# Shaping a minibinder for a P-II protein

The target is a nitrogen regulatory protein of the P-II family from Peptococcus, possibly just one domain of it.

Target sequence: MACQFNLNVVFLDPKDDKRALLAAAEVGISGATVLYGLGTNASKLLNMLGIDQLRKEIMLLVAHESLSEPFHKELHKALELNKHGHGLAITMPLVRVLGLNELTGECWKGAGSMEHELITIIVDNGRADDIIAAARKGGARGATTLHGHGTASDKAAKFFNLEIEPEKEVILIVAAADEAEKIISAVRAVHEFEGPNSGVLFSVDVSKVTGLFKPT

Starting minibinder, 68 residues: MKFKVKDGNVEVEVEIKGDDDDDLDDDDIEYLKIFGKIIAPAIKNQFPDTKEPIRVRITVTIPSDDDD

Predicted starting complex, target first:
């Protein structure tokens, strides 16, 4: 009922991803998605624009909120996050989650608790076009797609070979909170989240501030 | 702490909560700017007809590491 899950986001050099995944395993976080760049030609475009920071590895980990502090402590030890350039970990409470193995279903904080949601959908490569088309039928005005790979935090798997994990597509949709349910329902009509290897959908609260308003 | 990432008429404001948020260095800020740049296109998609400036806030926490 109440959503007691966080999204944890870790920014790190690619050489550190094994250590970060071992830290996740130590505290019981079962898996992660590692983002590459933005799209097929992202590195060529970014080089032309001088934005090479997008080559950093970004790790997304959804886990129960009680695991975020222990995870941060393990990361701090493993990556020495207090040193310049060694990385950064942030956390955000989730307002909804579907398809997480630790849940017996879905969790949701209710539609009246926020103005907008950033909906994130992580699925196997090849599913994004169908999901985006469904989301548009549900009211989404557009979507952004990122690419990455899934990985397990199991100590044995992390110890031996992390780079064999399947390719993932990460779909980002910003929507008004009162429209989010229709979008998610339309996506669920074309994609099952309750089976193994089915992917995950989650969202965070986003506040719109427009025009002449002061945001603080 | 708050900082902003602009993409045309859209501005992503990242609000940071936590006891250690005032210890962020330039590299940490750069990571958070990348986070904002990833989100900005999704915001543009939601507000395609708006020409006036739009600011969207997302709140993140940096968990405490006070324990020795």
């Amino acid at each position: 009922m109440a959503c007691q899950f966080n999204l944890n986001v870790v920014f790190l050099d690619p050489k550190d991803d094994k250590r970060a995944l071992l830290a996740a395993a130590e505290v019981g976080i079962s898996g992660a998605t590692v983002l590459y760049g933005l799209g097929t030609n992202a590195s060529k475009l970014l080089n032309m624009l001088g934005i090479d920071q997008l080559r950093k590895e970004i790790m997304l980990l959804v886990a129960h909120e009680s695991l975020s502090e222990p995870f941060h402590k393990e990361l701090h030890k493993a990556l020495e996050l207090n040193k310049h350039g060694h990385g950064l970990a942030i956390t955000m409470p989730l307002v909804r989650v579907l398809g997480l193995n630790e849940l017996t279903g879905e969790c949701w904080k209710g539609a009246g608790s926020m103005e907008h949601e950033l909906i994130t959908i992580i699925v196997d490569n090849g599913r994004a076009d169908d999901i985006i088309a469904a989301a548009r039928k549900g009211g989404a005005r557009g979507a952004t797609t990122l690419h990455g790979h899934g990985t397990a935090s199991d100590k044995a798997a992390k110890f031996f070979n992390l780079e064999i994990e399947p390719e993932k597509e990460v779909i980002l949709i910003v929507a008004a909170a009162d429209e989010a349910e229709k979008i998610i329902s339309a996506v669920r009509a074309v994609h099952e989240f309750e089976g193994p290897n089915s992917g995950v959908l989650f969202s965070v609260d986003v506040s719109k501030v427009t025009g002449l308003f002061k945001p603080t | 702490m708050k900082f902003k990432v602009k993409d045309g008429n859209v501005e992503v404001e990242v609000e940071i909560k936590g006891d250690d948020d005032d210890d962020l260095d330039d590299d940490d800020i750069e990571y958070l700017k990348i986070f904002g740049k990833i989100i900005a296109p999704a915001i543009k998609n939601q507000f395609p007809d708006t020409k006036e400036p739009i600011r969207v806030r997302i709140t993140v926490t940096i968990p405490s590491d006070d324990d020795d």

The site on the target is built mainly from strands, including Leu88 to Met92, Leu172 to Val174 and Val204 to Thr210. Neighboring loops and a helix carrying His72 complete it. Every structure and binding change here is computed, not measured. Each mutant carries one binder edit and is compared with the best design so far.

## 1. Tyr31Ala

How does predicted affinity change with Tyr31Ala?

It falls sharply. The tyrosine, on the binder's helix, lies against the target's Phe11, Lys56, Gly87 and Leu88. With alanine, the binder can no longer be placed reliably. A methyl group cannot fill the space of an aromatic ring, so the tyrosine probably acts as an anchor, and it stays.

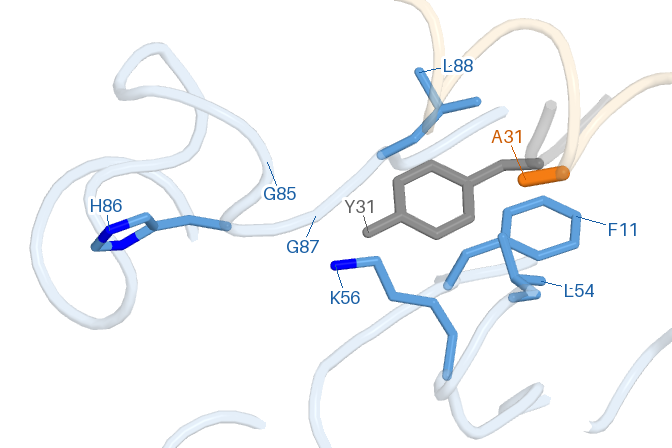
Tyr31Ala with the target's Phe11, Lys56, Gly87 and Leu88, showing the old side chain in gray, the new in orange and target residues in blue. Each close-up shows one of several predicted models, with close polar atoms joined by dashes; the description keeps to bonds found in a majority of the models.

## 2. Arg55Leu

What is the expected effect of Arg55Leu on binding?

Essentially none is expected. Arg55, in the binder's third strand, rests against the target's Val209 and shares a backbone hydrogen bond with it. Leucine only grazes Lys208 to Thr210 of the target. Neither that bond nor the positive charge seems essential, but the edit offers no gain and is dropped.

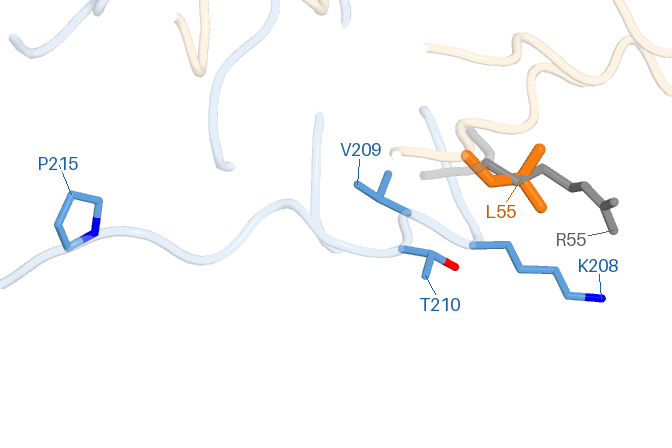
Arg55Leu beside the target's Lys208, Val209 and Thr210.

## 3. Glu13Tyr

Is Glu13Tyr predicted to improve or worsen binding?

Neither; it looks neutral. Glu13, in the binder's second strand, has no lasting contact with the target, and tyrosine merely brushes the target's Leu212. Elsewhere, the binder's Phe47 leaves the target's Lys208 and its Arg55 leaves Val209, at no evident cost. Glutamate remains.

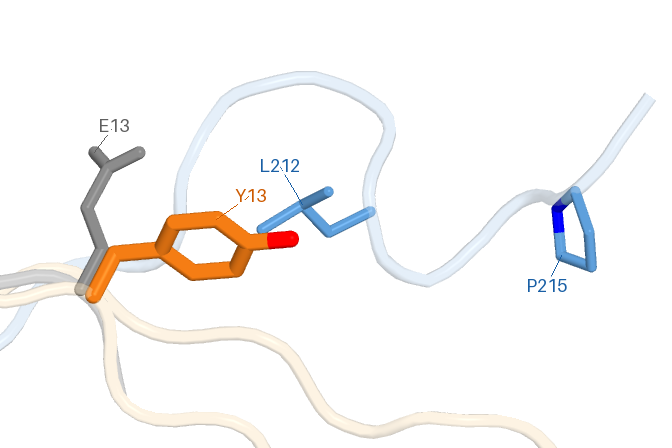
Glu13Tyr with the target's Leu212 and Pro215.

## 4. Arg57Trp

What happens to predicted affinity with Arg57Trp?

It falls. Arg57, in the binder's third strand, pairs its backbone with the target's Ser207. Tryptophan leans on the target's Lys208 instead, and the binder's Ile58 loses touch with the target's Met92. The bulky ring may disturb how the strand lies along the target, so arginine is kept.

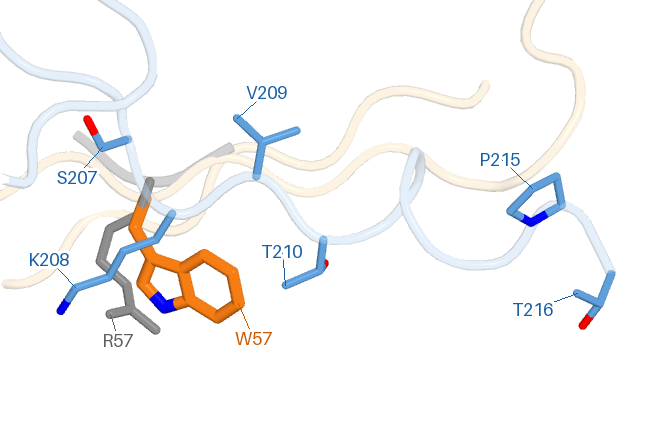
Arg57Trp near the target's Ser207 and Lys208.

## 5. Ile38Tyr

What is Ile38Tyr expected to do to binding?

It is expected to diminish binding. This isoleucine on the binder's helix lightly touches the target's Ile58, Leu146 and Leu172. Tyrosine makes fuller contact with the target's Leu38 and Leu146, but the binder's own Ile58 again parts from the target's Met92. A large ring with a polar tip may fit this hydrophobic patch poorly. The edit is discarded.

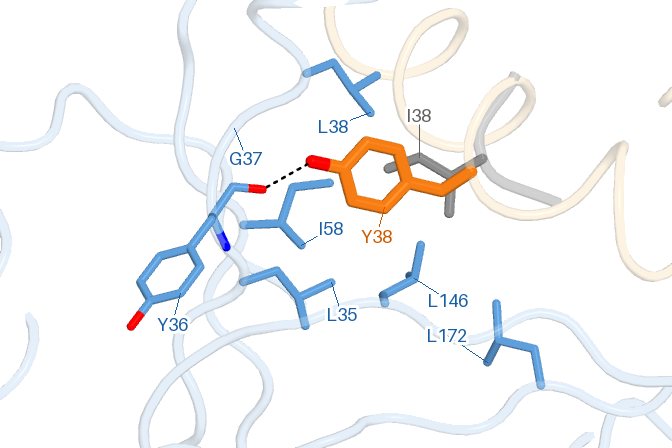
Ile38Tyr among the target's Leu38, Ile58, Leu146 and Leu172.

## 6. Gln46Ser

Does Gln46Ser improve or worsen modelled binding?

It improves it. Gln46, at the end of the binder's helix, sits against the target's Val174 and Ala175. Serine still touches Val174 and also hydrogen bonds to its backbone, suggesting that a short polar group suits this spot.

Nearby, the binder's Phe47 gains contact with the same valine, and farther off its Tyr31 forms a hydrogen bond with the target's Lys56. These gains apparently outweigh the contacts that the binder's Ile39, Ala42 and Asn45 give up with the target's Leu118, Thr144 and Gly142, respectively. This mutant becomes the best design so far, and Ser46 is carried forward.

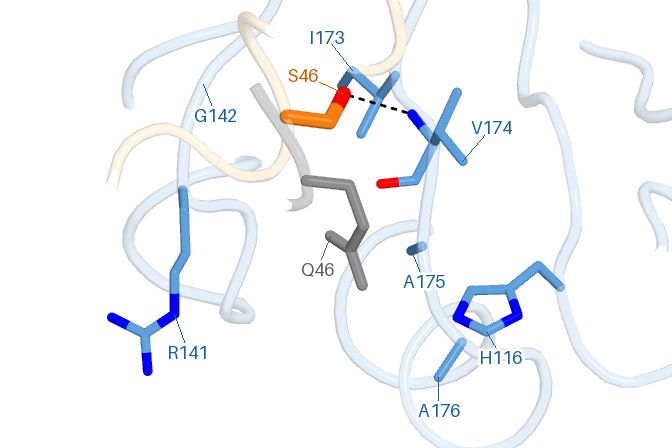
Gln46Ser beside the target's Val174 and Ala175.

## 7. Lys4Ala

How does predicted affinity respond to Lys4Ala?

It holds steady. Neither lysine nor alanine engages the target from this position in the binder's first strand. The hydrogen bond from the binder's Tyr31 to the target's Lys56 disappears, so it probably contributes little. Lysine stays.

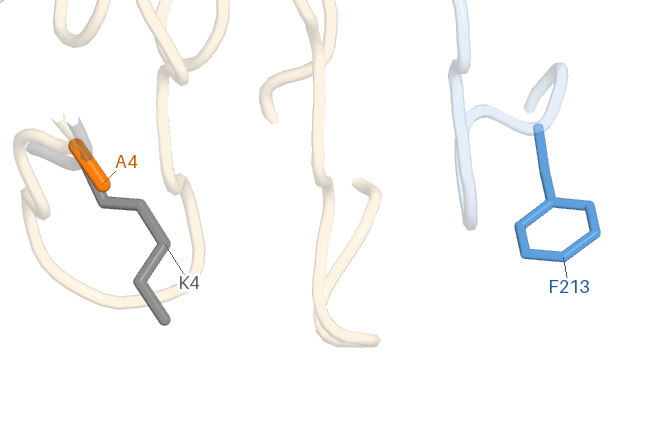
Lys4Ala with the target's Phe213.

## 8. Lys6Thr

What effect should Lys6Thr have on predicted binding?

No real effect is expected. Threonine generally suits strands, but like the lysine it replaces in the binder's first strand, it stays clear of the target. The binder's Leu32 picks up contact with the target's Ile90 without apparent benefit, and the edit is not kept.

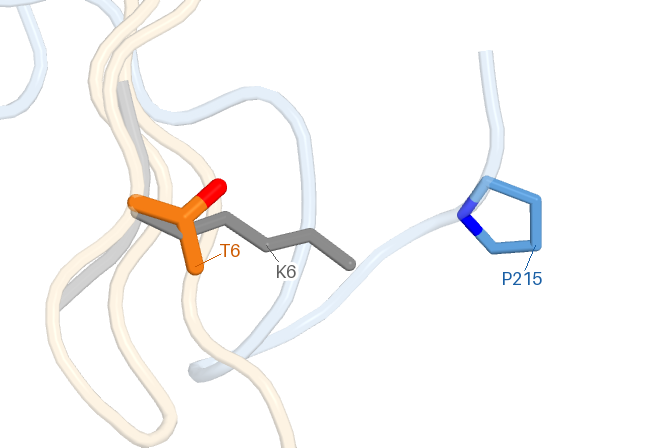
Lys6Thr with the target's Pro215.

## 9. Arg55Val

Is modelled binding better or worse with Arg55Val?

Neither; it is about the same. Valine preserves the arginine's side-chain contact and backbone hydrogen bond with the target's Val209, and adds a backbone bond to its Thr210. Since leucine is neutral too, this strand position appears tolerant of different side chains. Arginine remains.

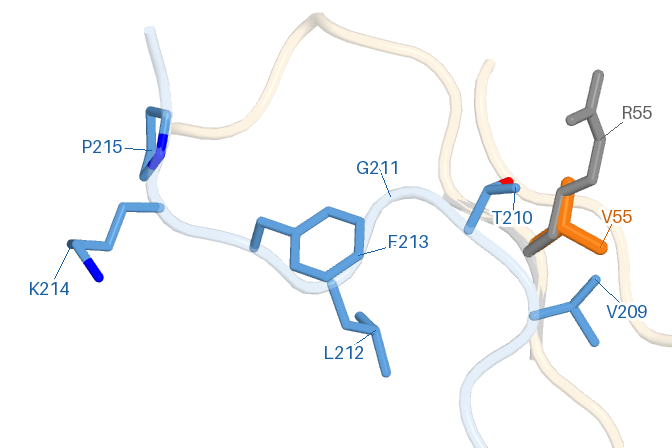
Arg55Val along the target's Val209, Thr210 and Gly211.

## 10. Asn45Ile

What change in predicted affinity follows Asn45Ile?

Predicted affinity falls. Asn45, late in the binder's helix, hydrogen bonds to the target's Thr144. Isoleucine's hydrocarbon side chain cannot do so, and settles against the target's Gly142 and Ala143. The binder's Ile39 regains the target's Leu118, but these nonpolar contacts seem a poor trade for the hydrogen bond. Asparagine stays.

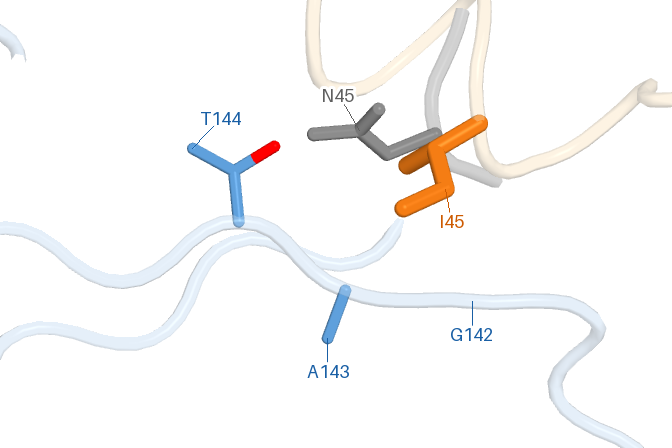
Asn45Ile beside the target's Gly142, Ala143 and Thr144.

## 11. Ile62Glu

How is Ile62Glu expected to affect binding?

It is expected to diminish binding greatly. Ile62, just past the binder's third strand, nestles against the target's Leu88, while glutamate finds no stable partner on the target. The likely cause is the loss of hydrophobic contact, together with a charge placed beside a nonpolar surface. Isoleucine is retained.

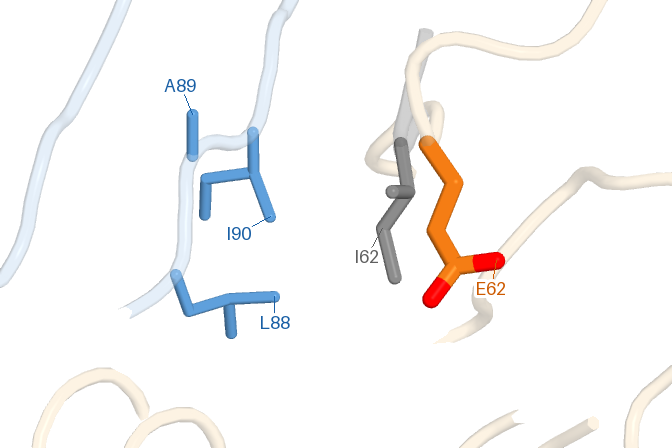
Ile62Glu near the target's Leu88, Ala89 and Ile90.

## 12. Glu13Ser

Is Glu13Ser predicted to help or hurt binding?

It is predicted to hurt. Neither glutamate nor serine holds a contact with the target from the binder's second strand, and tyrosine is neutral at the same position. The contacts leave this result unexplained. Glutamate stays.

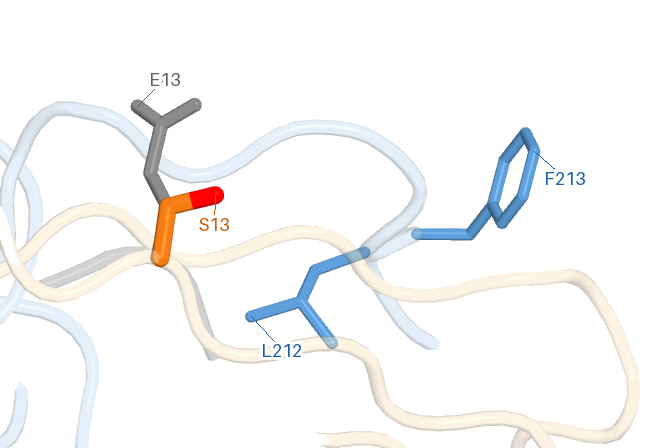
Glu13Ser with the target's Leu212 and Phe213.

## 13. Asp28Ser

Where does Asp28Ser leave predicted affinity?

It is roughly unchanged. Asp28, early in the binder's helix, skims the target's Gly87 and Leu88. Serine sits more firmly against Leu88, while the binder's Tyr31 loses its hydrogen bond to the target's Lys56. The negative charge seems dispensable, but with nothing gained the edit is set aside.

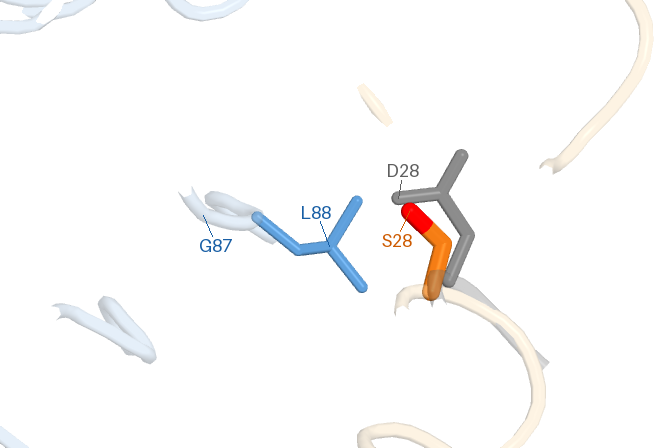
Asp28Ser beside the target's Gly87 and Leu88.

## 14. Pro63Tyr

What is the expected effect of Pro63Tyr on binding?

Little or none is expected. Pro63, in the binder's tail, touches the target's His72 and Thr91, and its backbone hydrogen bonds to His72. Tyrosine spreads across the target's Ser68, Glu69 and His72, with backbone bonds to both His72 and His76.

The binder's Ile62 also reaches the target's Ile90, while the bond between its Tyr31 and the target's Lys56 lapses. Added contact in this loop evidently need not strengthen predicted binding, and proline remains.

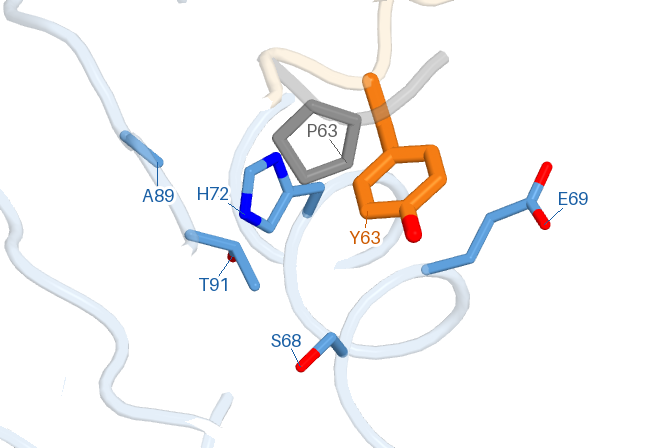
Pro63Tyr with the target's Ser68, Glu69, His72 and Thr91.

## 15. Glu11Gln

Does Glu11Gln improve or worsen predicted binding?

Neither; it looks neutral. Glutamine removes a charge from the binder's second strand while keeping nearly the same shape. Neither residue makes sustained contact with the target, which fits the outcome. The edit is not adopted.

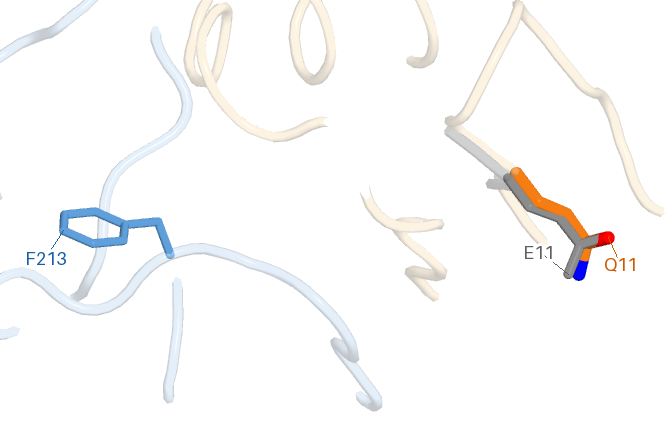
Glu11Gln with the target's Phe213.

## 16. Thr59Pro

How does predicted affinity change with Thr59Pro?

It rises. Thr59, in the binder's third strand, has only glancing contact with the target's Met92, whereas proline rests against the target's Met114. On the binder's helix, the backbones of Pro41 and Ala42 gain hydrogen bonds to the target's Thr144, and Asn45 gains a backbone pairing with the target's Gly142.

Proline often disrupts strands because it lacks a backbone NH. Here its rigid, nonpolar ring may suit the methionine and hold the strand in a shape that lets the helix sit better. The edit is kept.

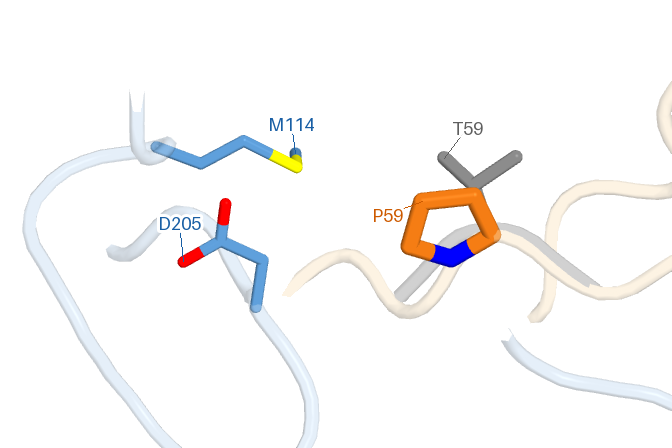
Thr59Pro near the target's Met114 and Asp205.

## The resulting design

The best design overall combines Gln46Ser and Thr59Pro. Its predicted binding is far better than that of the starting design, and its interface is modelled with confidence.

Final sequence: MKFKVKDGNVEVEVEIKGDDDDDLDDDDIEYLKIFGKIIAPAIKNSFPDTKEPIRVRIPVTIPSDDDD

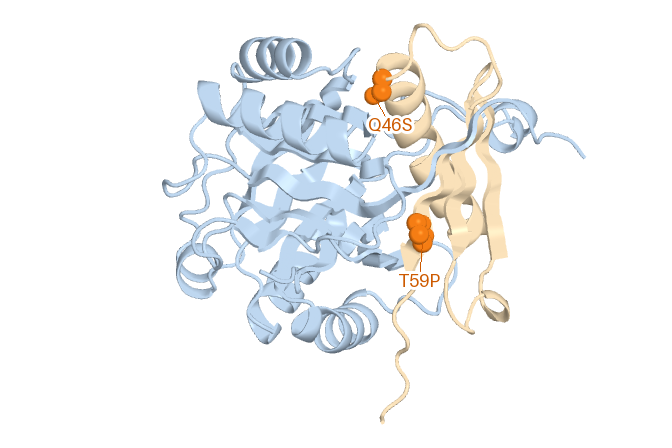
The final complex, with the target in pale blue, the binder in pale orange and the side chains changed by Gln46Ser and Thr59Pro as orange spheres.

## What this target wants from a binder

The predictions favor hydrophobic cover around the target's Leu88, supplied by an aromatic ring at binder position 31 and a nonpolar side chain at 62. The binder's Phe35 and Val60 extend that cover over the target's Ile90 and Met92, although neither is tested by an edit.

At the end of the binder's helix, they favor hydrogen bonding, with asparagine at 45 for the target's Thr144 and serine at 46 for the backbone of its Val174. In the third strand, they favor proline at 59, against the target's Met114, between the backbone pairings of binder Arg57 with target Ser207 and binder Thr61 with target Thr91.

Binder positions 4, 6, 11, 28, 55 and 63 tolerate the edits tried, without predicted gain. The predictions argue most strongly against shrinking Tyr31 to alanine or giving position 62 a negative charge. They also disfavor bulky aromatics at 38 and 57, isoleucine at 45 and, for reasons that remain unclear, serine at 13.